# Substitutions in a minibinder against an ATP synthase delta/epsilon domain

The target is the beta-sandwich domain of the ATP synthase delta/epsilon chain from Eubacterium pyruvativorans.

Target sequence: MAQKVKLEIMTPRELLYRDEVDSVSVKTVSGSEGFMAGHTWALKLLPEQGGVTIRNGKNTRKARLRGGCLYVRDDIIILCDEAEWVS

Starting binder sequence: EKRKRKKYFPISFDEEDKIFKFLVRFFKRQKKFKGGKSEDELIEKMEELMQSEDKEDGLEALIELLVKYFEE

This is the structural model for those sequences.
């Protein structure tokens, strides 16, 4: 069984996403980076025009993210100024 | 140890400053919506971070506090 990782995406107004997922791909100021269970800890700055792709089983979701930071330890935590689902 | 090695990652001084400024902005907007409940811990932590030599550990702790603030 593939190990899942918990992902949380928050803006000041709302909790946009909280679930266990297979992988997360995030656009950071240094480029696009992928994360899954067993990943290296990271703290990254997010660009003013970025995004996230969430893969869970056969399901893929995408959101546009404006600003913020990505914190990866046991869980993946994204805090951003604004976020909106694309698909 | 694995933890110590995994914790160390290159983050520029410019990125640390920008992340800190973002977290302050995030908190202020969050406070605006929640009306100032349980905010003293966050303010105290922000003040500690401003004086800390190791801002990376402080930034991580502040993020964890902000997440907990959402859960309340």
């Amino acid at each position: 069984m593939a190990q899942k990782v918990k992902l949380e995406i928050m803006t000041p107004r709302e909790l946009l996403y909280r679930d266990e997922v297979d992988s997360v791909s995030v656009k950071t100021v240094s480029g696009s980076e992928g994360f899954m269970a067993g990943h290296t800890w990271a703290l990254k700055l997010l660009p003013e025009q970025g995004g996230v792709t969430i893969r869970n089983g056969k399901n893929t979701r995408k959101a546009r993210l404006r600003g913020g930071c990505l914190y990866v330890r046991d869980d993946i935590i994204i805090l951003c100024d604004e976020a909106e689902w694309v698909s | 140890e694995k933890r110590k090695r995994k914790k160390y990652f290159p983050i520029s001084f410019d990125e640390e400053d920008k992340i800190f400024k973002f977290l302050v902005r995030f908190f202020k907007r969050q406070k605006k919506f929640k009306g100032g409940k349980s905010e003293d811990e966050l303010i105290e932590k922000m003040e500690e971070l401003m004086q800390s030599e190791d801002k990376e550990d402080g930034l991580e702790a502040l993020i964890e506090l902000l997440v907990k603030y959402f859960e309340e």

All structures and binding effects described here come from prediction, not measurement.

## Design 1: F22L/F70I

For F22L/F70I, the model expects binding to fall relative to the starting design. Binder F22 lies across target G68, C69, L79, C80 and D81, whereas leucine reaches only G68. Binder F70 touches target M10 and E14, and isoleucine keeps only M10. Both replacements are hydrophobic, so the likely problem is lost coverage, though their effects cannot be separated.

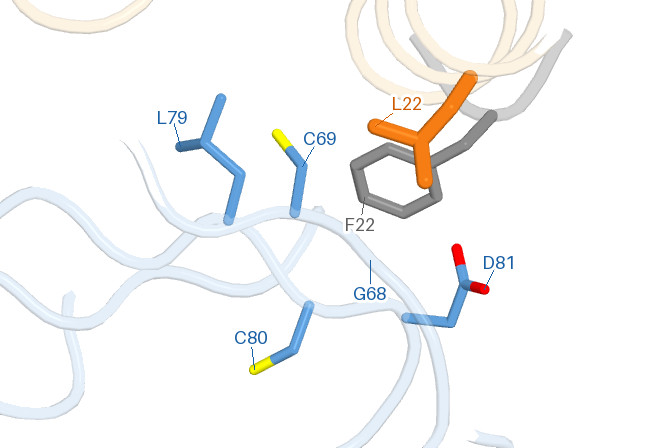
F22L beside target G68, C69 and L79 to D81, with the old side chain gray, the new one orange and target residues blue. The close-ups each come from a single predicted structure, whose polar contacts are dashed; some don't hold up in repeat predictions, and the text doesn't count them.

## Design 2: F26W/Q30W

The F26W/Q30W variant is predicted to perform on par with the starting design, which remains the current lead. Binder W26 keeps the contacts with target M10, T11, P12 and L79 and adds a hydrogen bond to the C80 backbone. Binder W30, like glutamine, rests on target P12. Binder I63 loses target C69 and L79, which may cancel any gain.

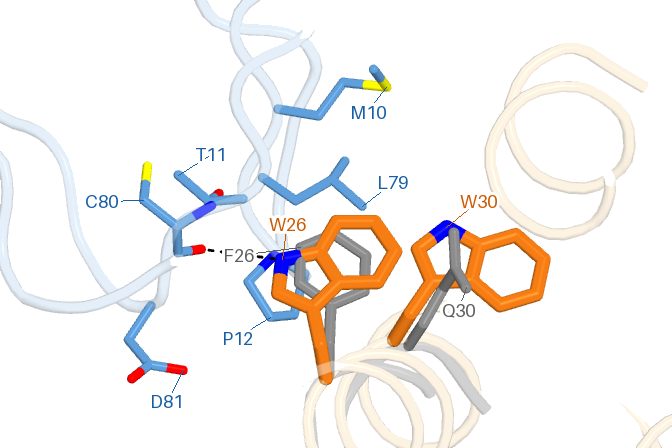
F26W/Q30W with target M10 to P12 and L79 to D81.

## Design 3: D14K/R29N

The likely effect of D14K/R29N is stronger predicted binding, and it becomes the current lead. Binder R29 forms a salt bridge with target D81 but also sits near the positive target R66. Neutral asparagine gives up both interactions while staying against target P12. Relief of repulsion may help, but so might the charge reversal at binder position 14, although neither side chain there makes a lasting contact.

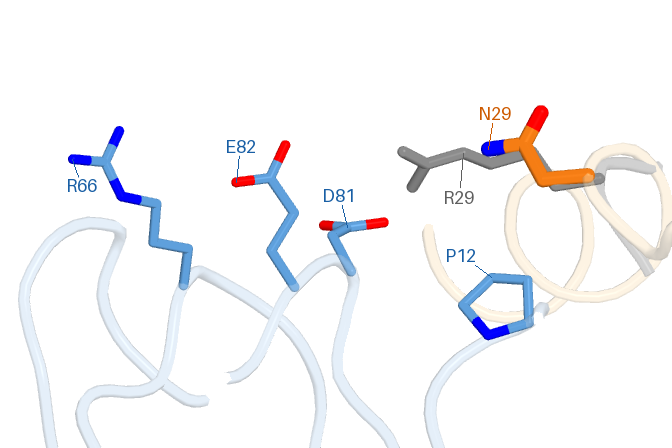
R29N with target P12, R66, D81 and E82.

## Design 4: F9I/E64Q

In predicted binding, F9I/E64Q is a step backward from the current lead. Binder E64, in helix 3, hydrogen bonds to target Y71 and forms a salt bridge with target R73; uncharged glutamine only grazes Y71. Binder loop residue 9 also loses its contact with target A42. Either loss could account for the decline.

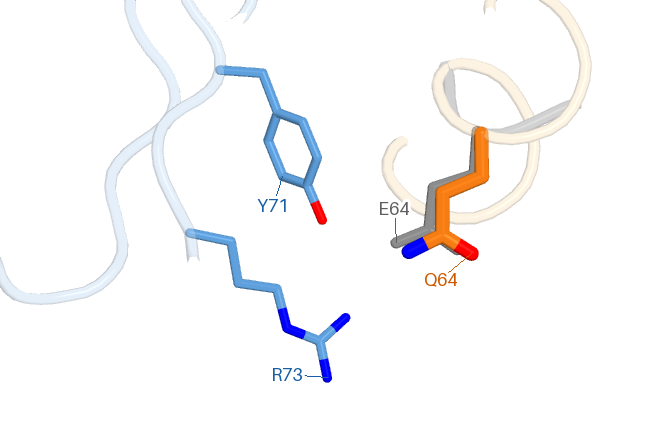
E64Q with target Y71 and R73.

## Design 5: P10T

With P10T, the model expects binding to fall. Binder P10 has no lasting target contact, and threonine merely brushes target K44. The contacts do not explain the result, though proline's rigidity may help shape this loop.

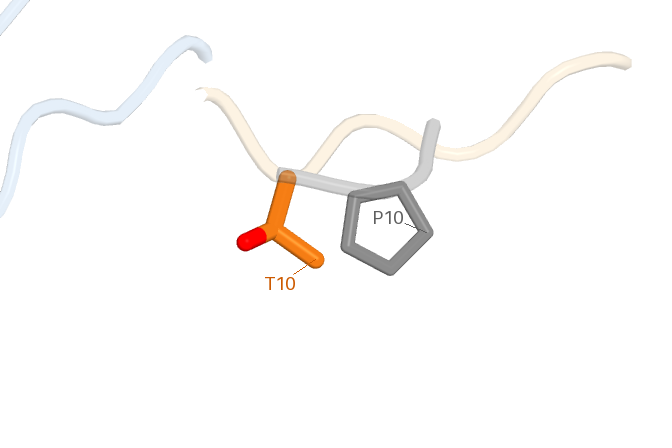
P10T, with no target residue close enough to draw.

## Design 6: R5K/F9I

The R5K/F9I variant is predicted to perform worse than the current lead. Binder position 5 rests against target W41 as either arginine or lysine, while F9I again removes the contact with target A42. Its presence in both declining pairs makes F9I suspect, but neither isolates it.

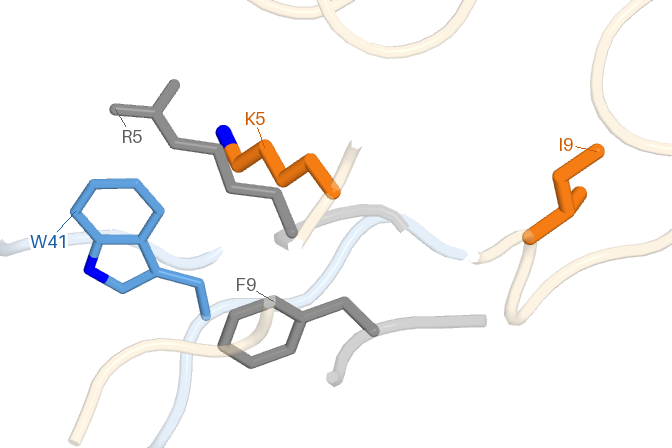
R5K/F9I near target W41, with the old binder laid onto the new pose.

## Design 7: F22N/E71L

F22N/E71L is expected to make binding much weaker. The model cannot place this binder reliably, so its new contacts are unknown. A small polar asparagine plausibly fails to cover the patch around target C69 and L79 that binder F22 occupies, but removing the binder's E71 charge may also matter.

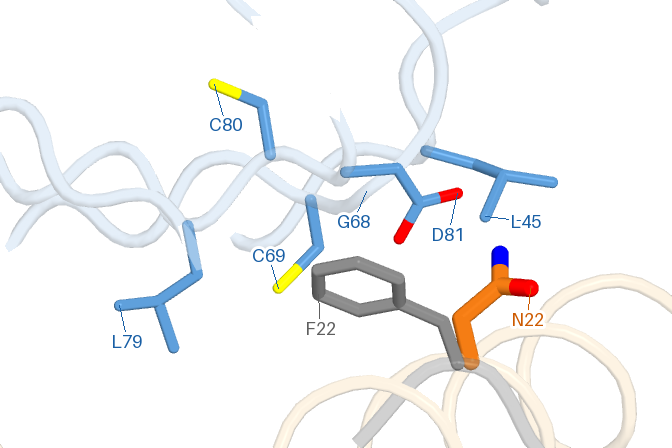
F22N with target L45, G68, C69 and L79 to D81.

## Design 8: K7R

For modelled binding, K7R is a step back from the current lead. Both side chains are positive, and neither engages the target consistently from this binder loop. The contacts offer no explanation.

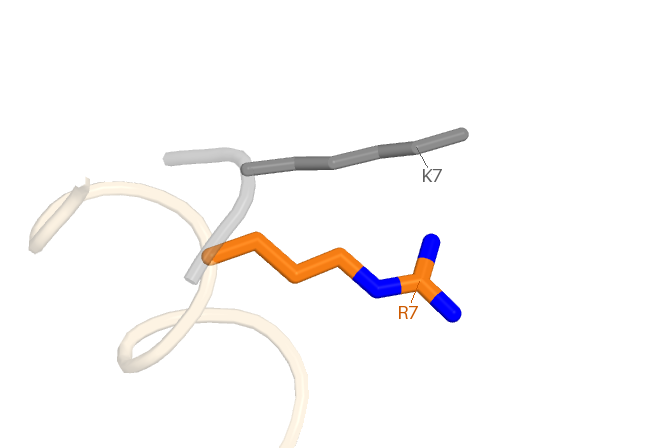
K7R, with no target residue near enough to show.

## Design 9: R5Y/L23F

For R5Y/L23F, the model expects binding to fall sharply. In binder helix 1, F23 presses against target C69 and L79, which leucine only skims, while Y5 loses the loop's contact with target W41. Binder helix 3 also suffers: E60 leaves target Y71, E64 loses its hydrogen bond to that tyrosine, and V67 leaves target M10. The larger ring may crowd the interface, although R5Y could share responsibility.

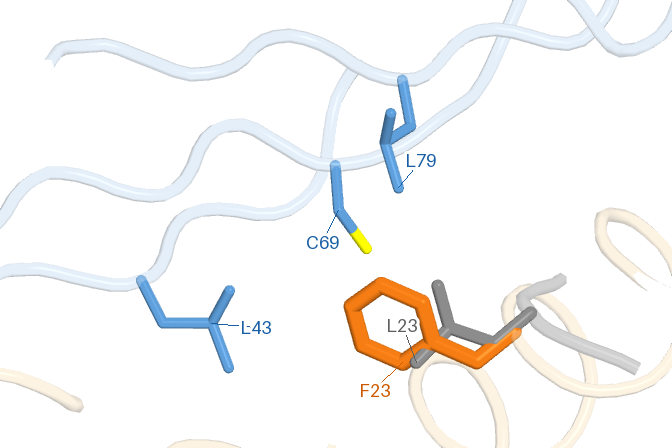
L23F with target L43, C69 and L79.

## Design 10: Q30S

The Q30S variant is predicted to outperform the current lead, and the substitution is carried forward with D14K/R29N. Binder Q30 makes only glancing contact with target P12. Serine settles against that proline and hydrogen bonds to its backbone, while binder I63 regains target C69. A short polar side chain seems to suit the spacing between these binder and target loops.

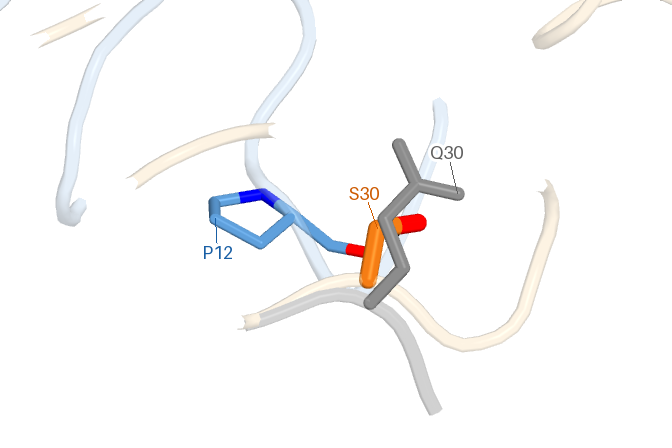
Q30S beside target P12.

## Design 11: Y8P

Y8P is expected to leave binding neither stronger nor weaker, and it is not kept. Binder Y8 lies against target T40, whereas proline lightly touches target W41. The tyrosine's contact therefore looks dispensable.

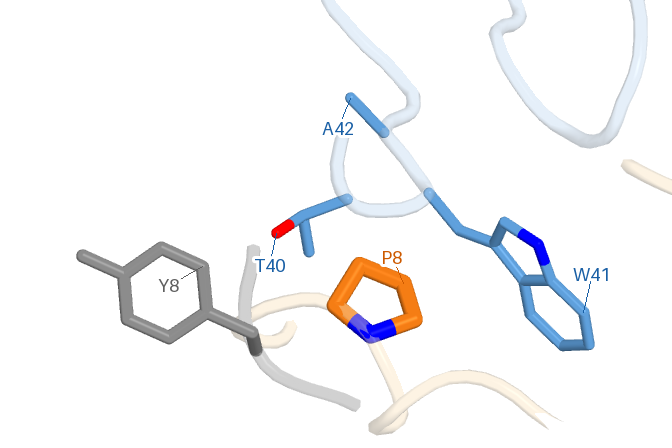
Y8P with target T40, W41 and A42.

## Design 12: K7R/E71F

In predicted binding, K7R/E71F is a large step backward. Binder position 7 still has no lasting contact. Binder E71 forms a salt bridge with target R18, despite lying near the negative target E8; phenylalanine trades that for packing against E8, M10 and R18. Binder F70 also loses target E14 and L15, and binder S30 loses its hydrogen bond. The new packing apparently cannot compensate.

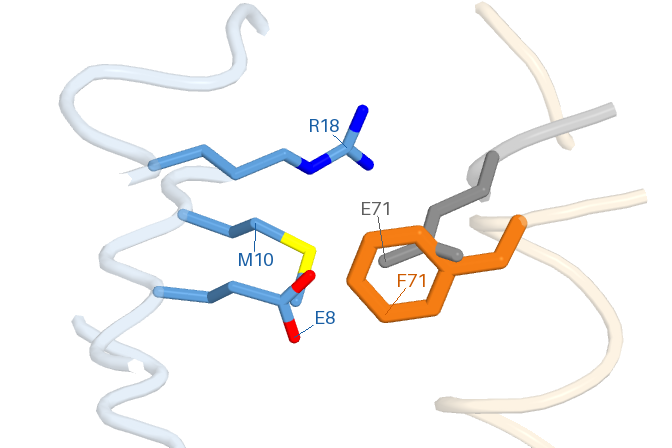
E71F with target E8, M10 and R18.

## Design 13: F70L

For F70L, the model expects binding to fall. Binder F70 spans target M10, T11, E14 and L15, while leucine retains only M10, as isoleucine does in design 1. This single substitution suggests that the patch needs the breadth of an aromatic ring.

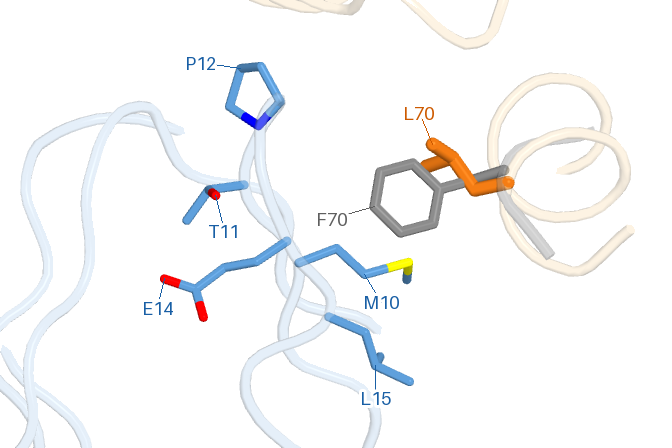
F70L with target M10 to P12, E14 and L15.

## Design 14: I11G/N29E

The I11G/N29E variant is predicted to perform far worse than the current lead. Glycine removes binder I11's contact with target L43 and may loosen the loop. Binder E29 still touches target P12, but neighboring S30 loses its hydrogen bond. A negative charge may be unwelcome where arginine once reached target D81, though neither substitution is isolated.

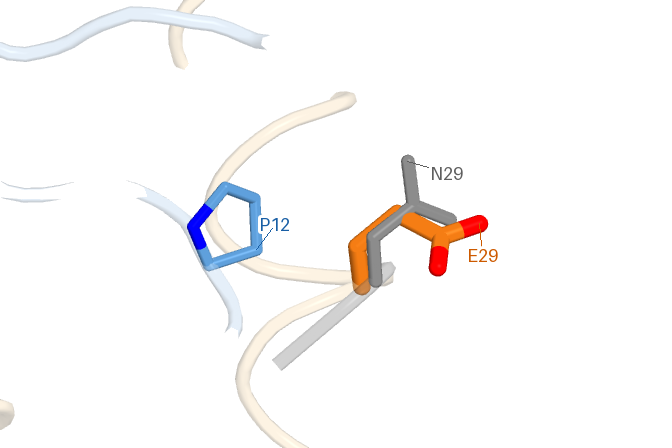
N29E beside target P12.

## Design 15: E71F

E71F alone is expected to make binding much weaker, so it could explain design 12 without K7R. The binder's new ring touches target M10 and L15, the salt bridge to target R18 disappears, and binder F70 again loses target E14 and L15. Phenylalanine probably both removes a useful charge and competes with its neighbor.

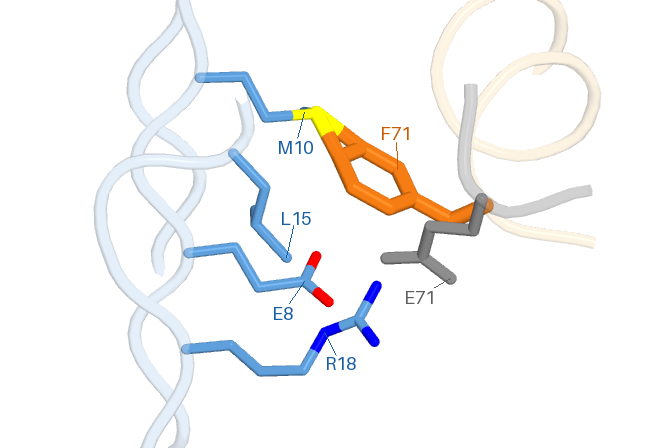
E71F with target E8, M10, L15 and R18.

## Design 16: I11W

In modelled binding, I11W is neither a gain nor a loss, so the current lead stays. Tryptophan gives up binder I11's contact with target L43, while binder E15 gains target L45 and binder I63 loses target C69. Losing the L43 contact is thus unlikely to explain design 14 by itself.

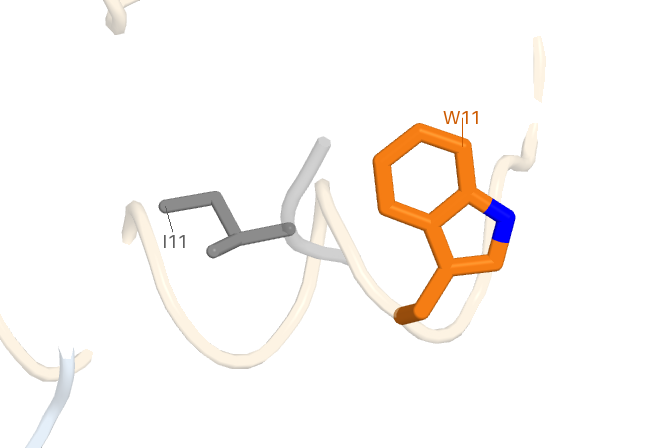
I11W, with the old binder laid onto the new pose and no target residue close enough to draw.

## Design 17: F70L/E71F

For F70L/E71F, the model expects binding to drop steeply. Binder L70 keeps only target M10, and binder F71 touches target E8 and M10 in place of the R18 salt bridge. Binder S30 also comes away from target P12. Shrinking position 70 does not rescue F71, which suggests that crowding between the rings is not the whole problem.

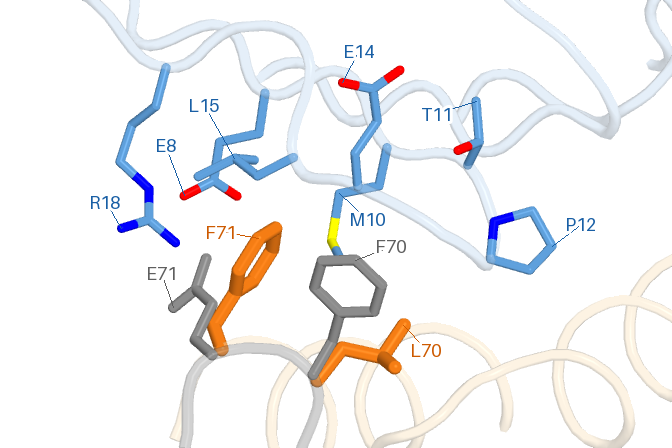
F70L/E71F with target E8, M10 to P12, E14, L15 and R18.

## Design 18: K31I

The K31I variant is predicted to fare far worse than the current lead. Binder K31 only brushes target P12, and isoleucine has no lasting contact, so the effect is probably indirect. Binder F33 gains target P12 and R13 as binder S30 loses its hydrogen bond, suggesting that a hydrophobic residue here rearranges the loop.

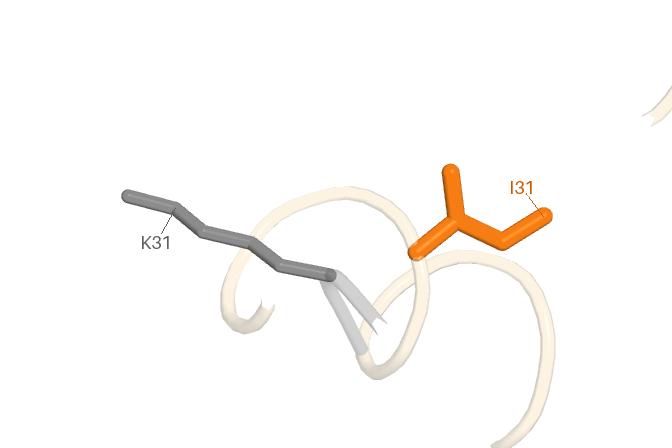
K31I, with no target residue near enough to show.

## Design 19: F26Y

The likely effect of F26Y is much weaker predicted binding. Binder Y26 retains target M10, T11, P12 and L79 and adds a hydrogen bond to the T11 backbone. However, binder S30 loses its own hydrogen bond, and binder F70 loses target M10 and E14. Accommodating the hydroxyl appears to cost more than the new bond returns.

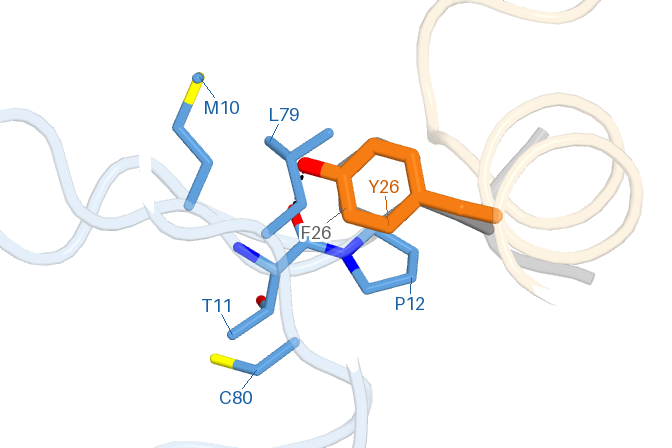
F26Y with target M10 to P12, L79 and C80.

## The final design and what this target wants

The best design is design 10, carrying D14K/R29N/Q30S. It is predicted to bind far better than the start, with a confidently modelled interface.

Final binder sequence: EKRKRKKYFPISFKEEDKIFKFLVRFFKNSKKFKGGKSEDELIEKMEELMQSEDKEDGLEALIELLVKYFEE

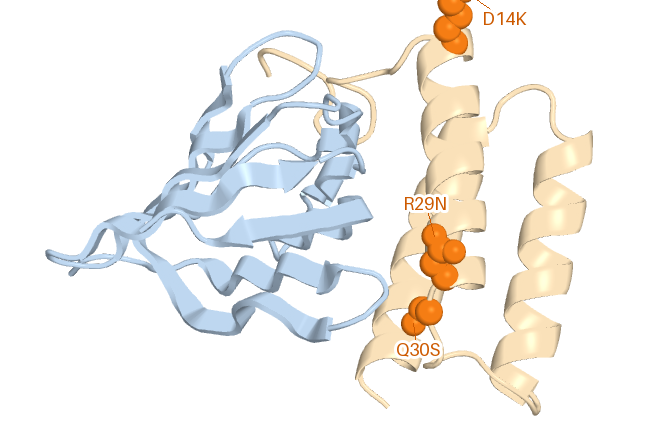
The final complex, with the target pale blue, the binder pale orange and the D14K/R29N/Q30S side chains as orange spheres.

The predictions favor broad aromatic side chains over the target's strands: binder F22 across target C69 and L79, F26 against target M10 to P12, and F70 across target M10, E14 and L15. Smaller residues fare poorly at 70, and at 22 in paired substitutions. Position 26 tolerates tryptophan alongside Q30W but disfavors tyrosine. Binder I19, L59, I63 and V67 add hydrophobic contacts, though none is varied.

Around that core, the predictions favor specific polar residues: binder S30 bonding to the target P12 backbone, and E71 pairing with target R18. Paired substitutions give more tentative support to a neutral binder N29 and to E64 facing target Y71 and R73.

They also favor leaving binder loop residues K7, P10 and K31 alone, despite their scant contact, and avoiding new rings or hydrogen bonds that displace existing interactions.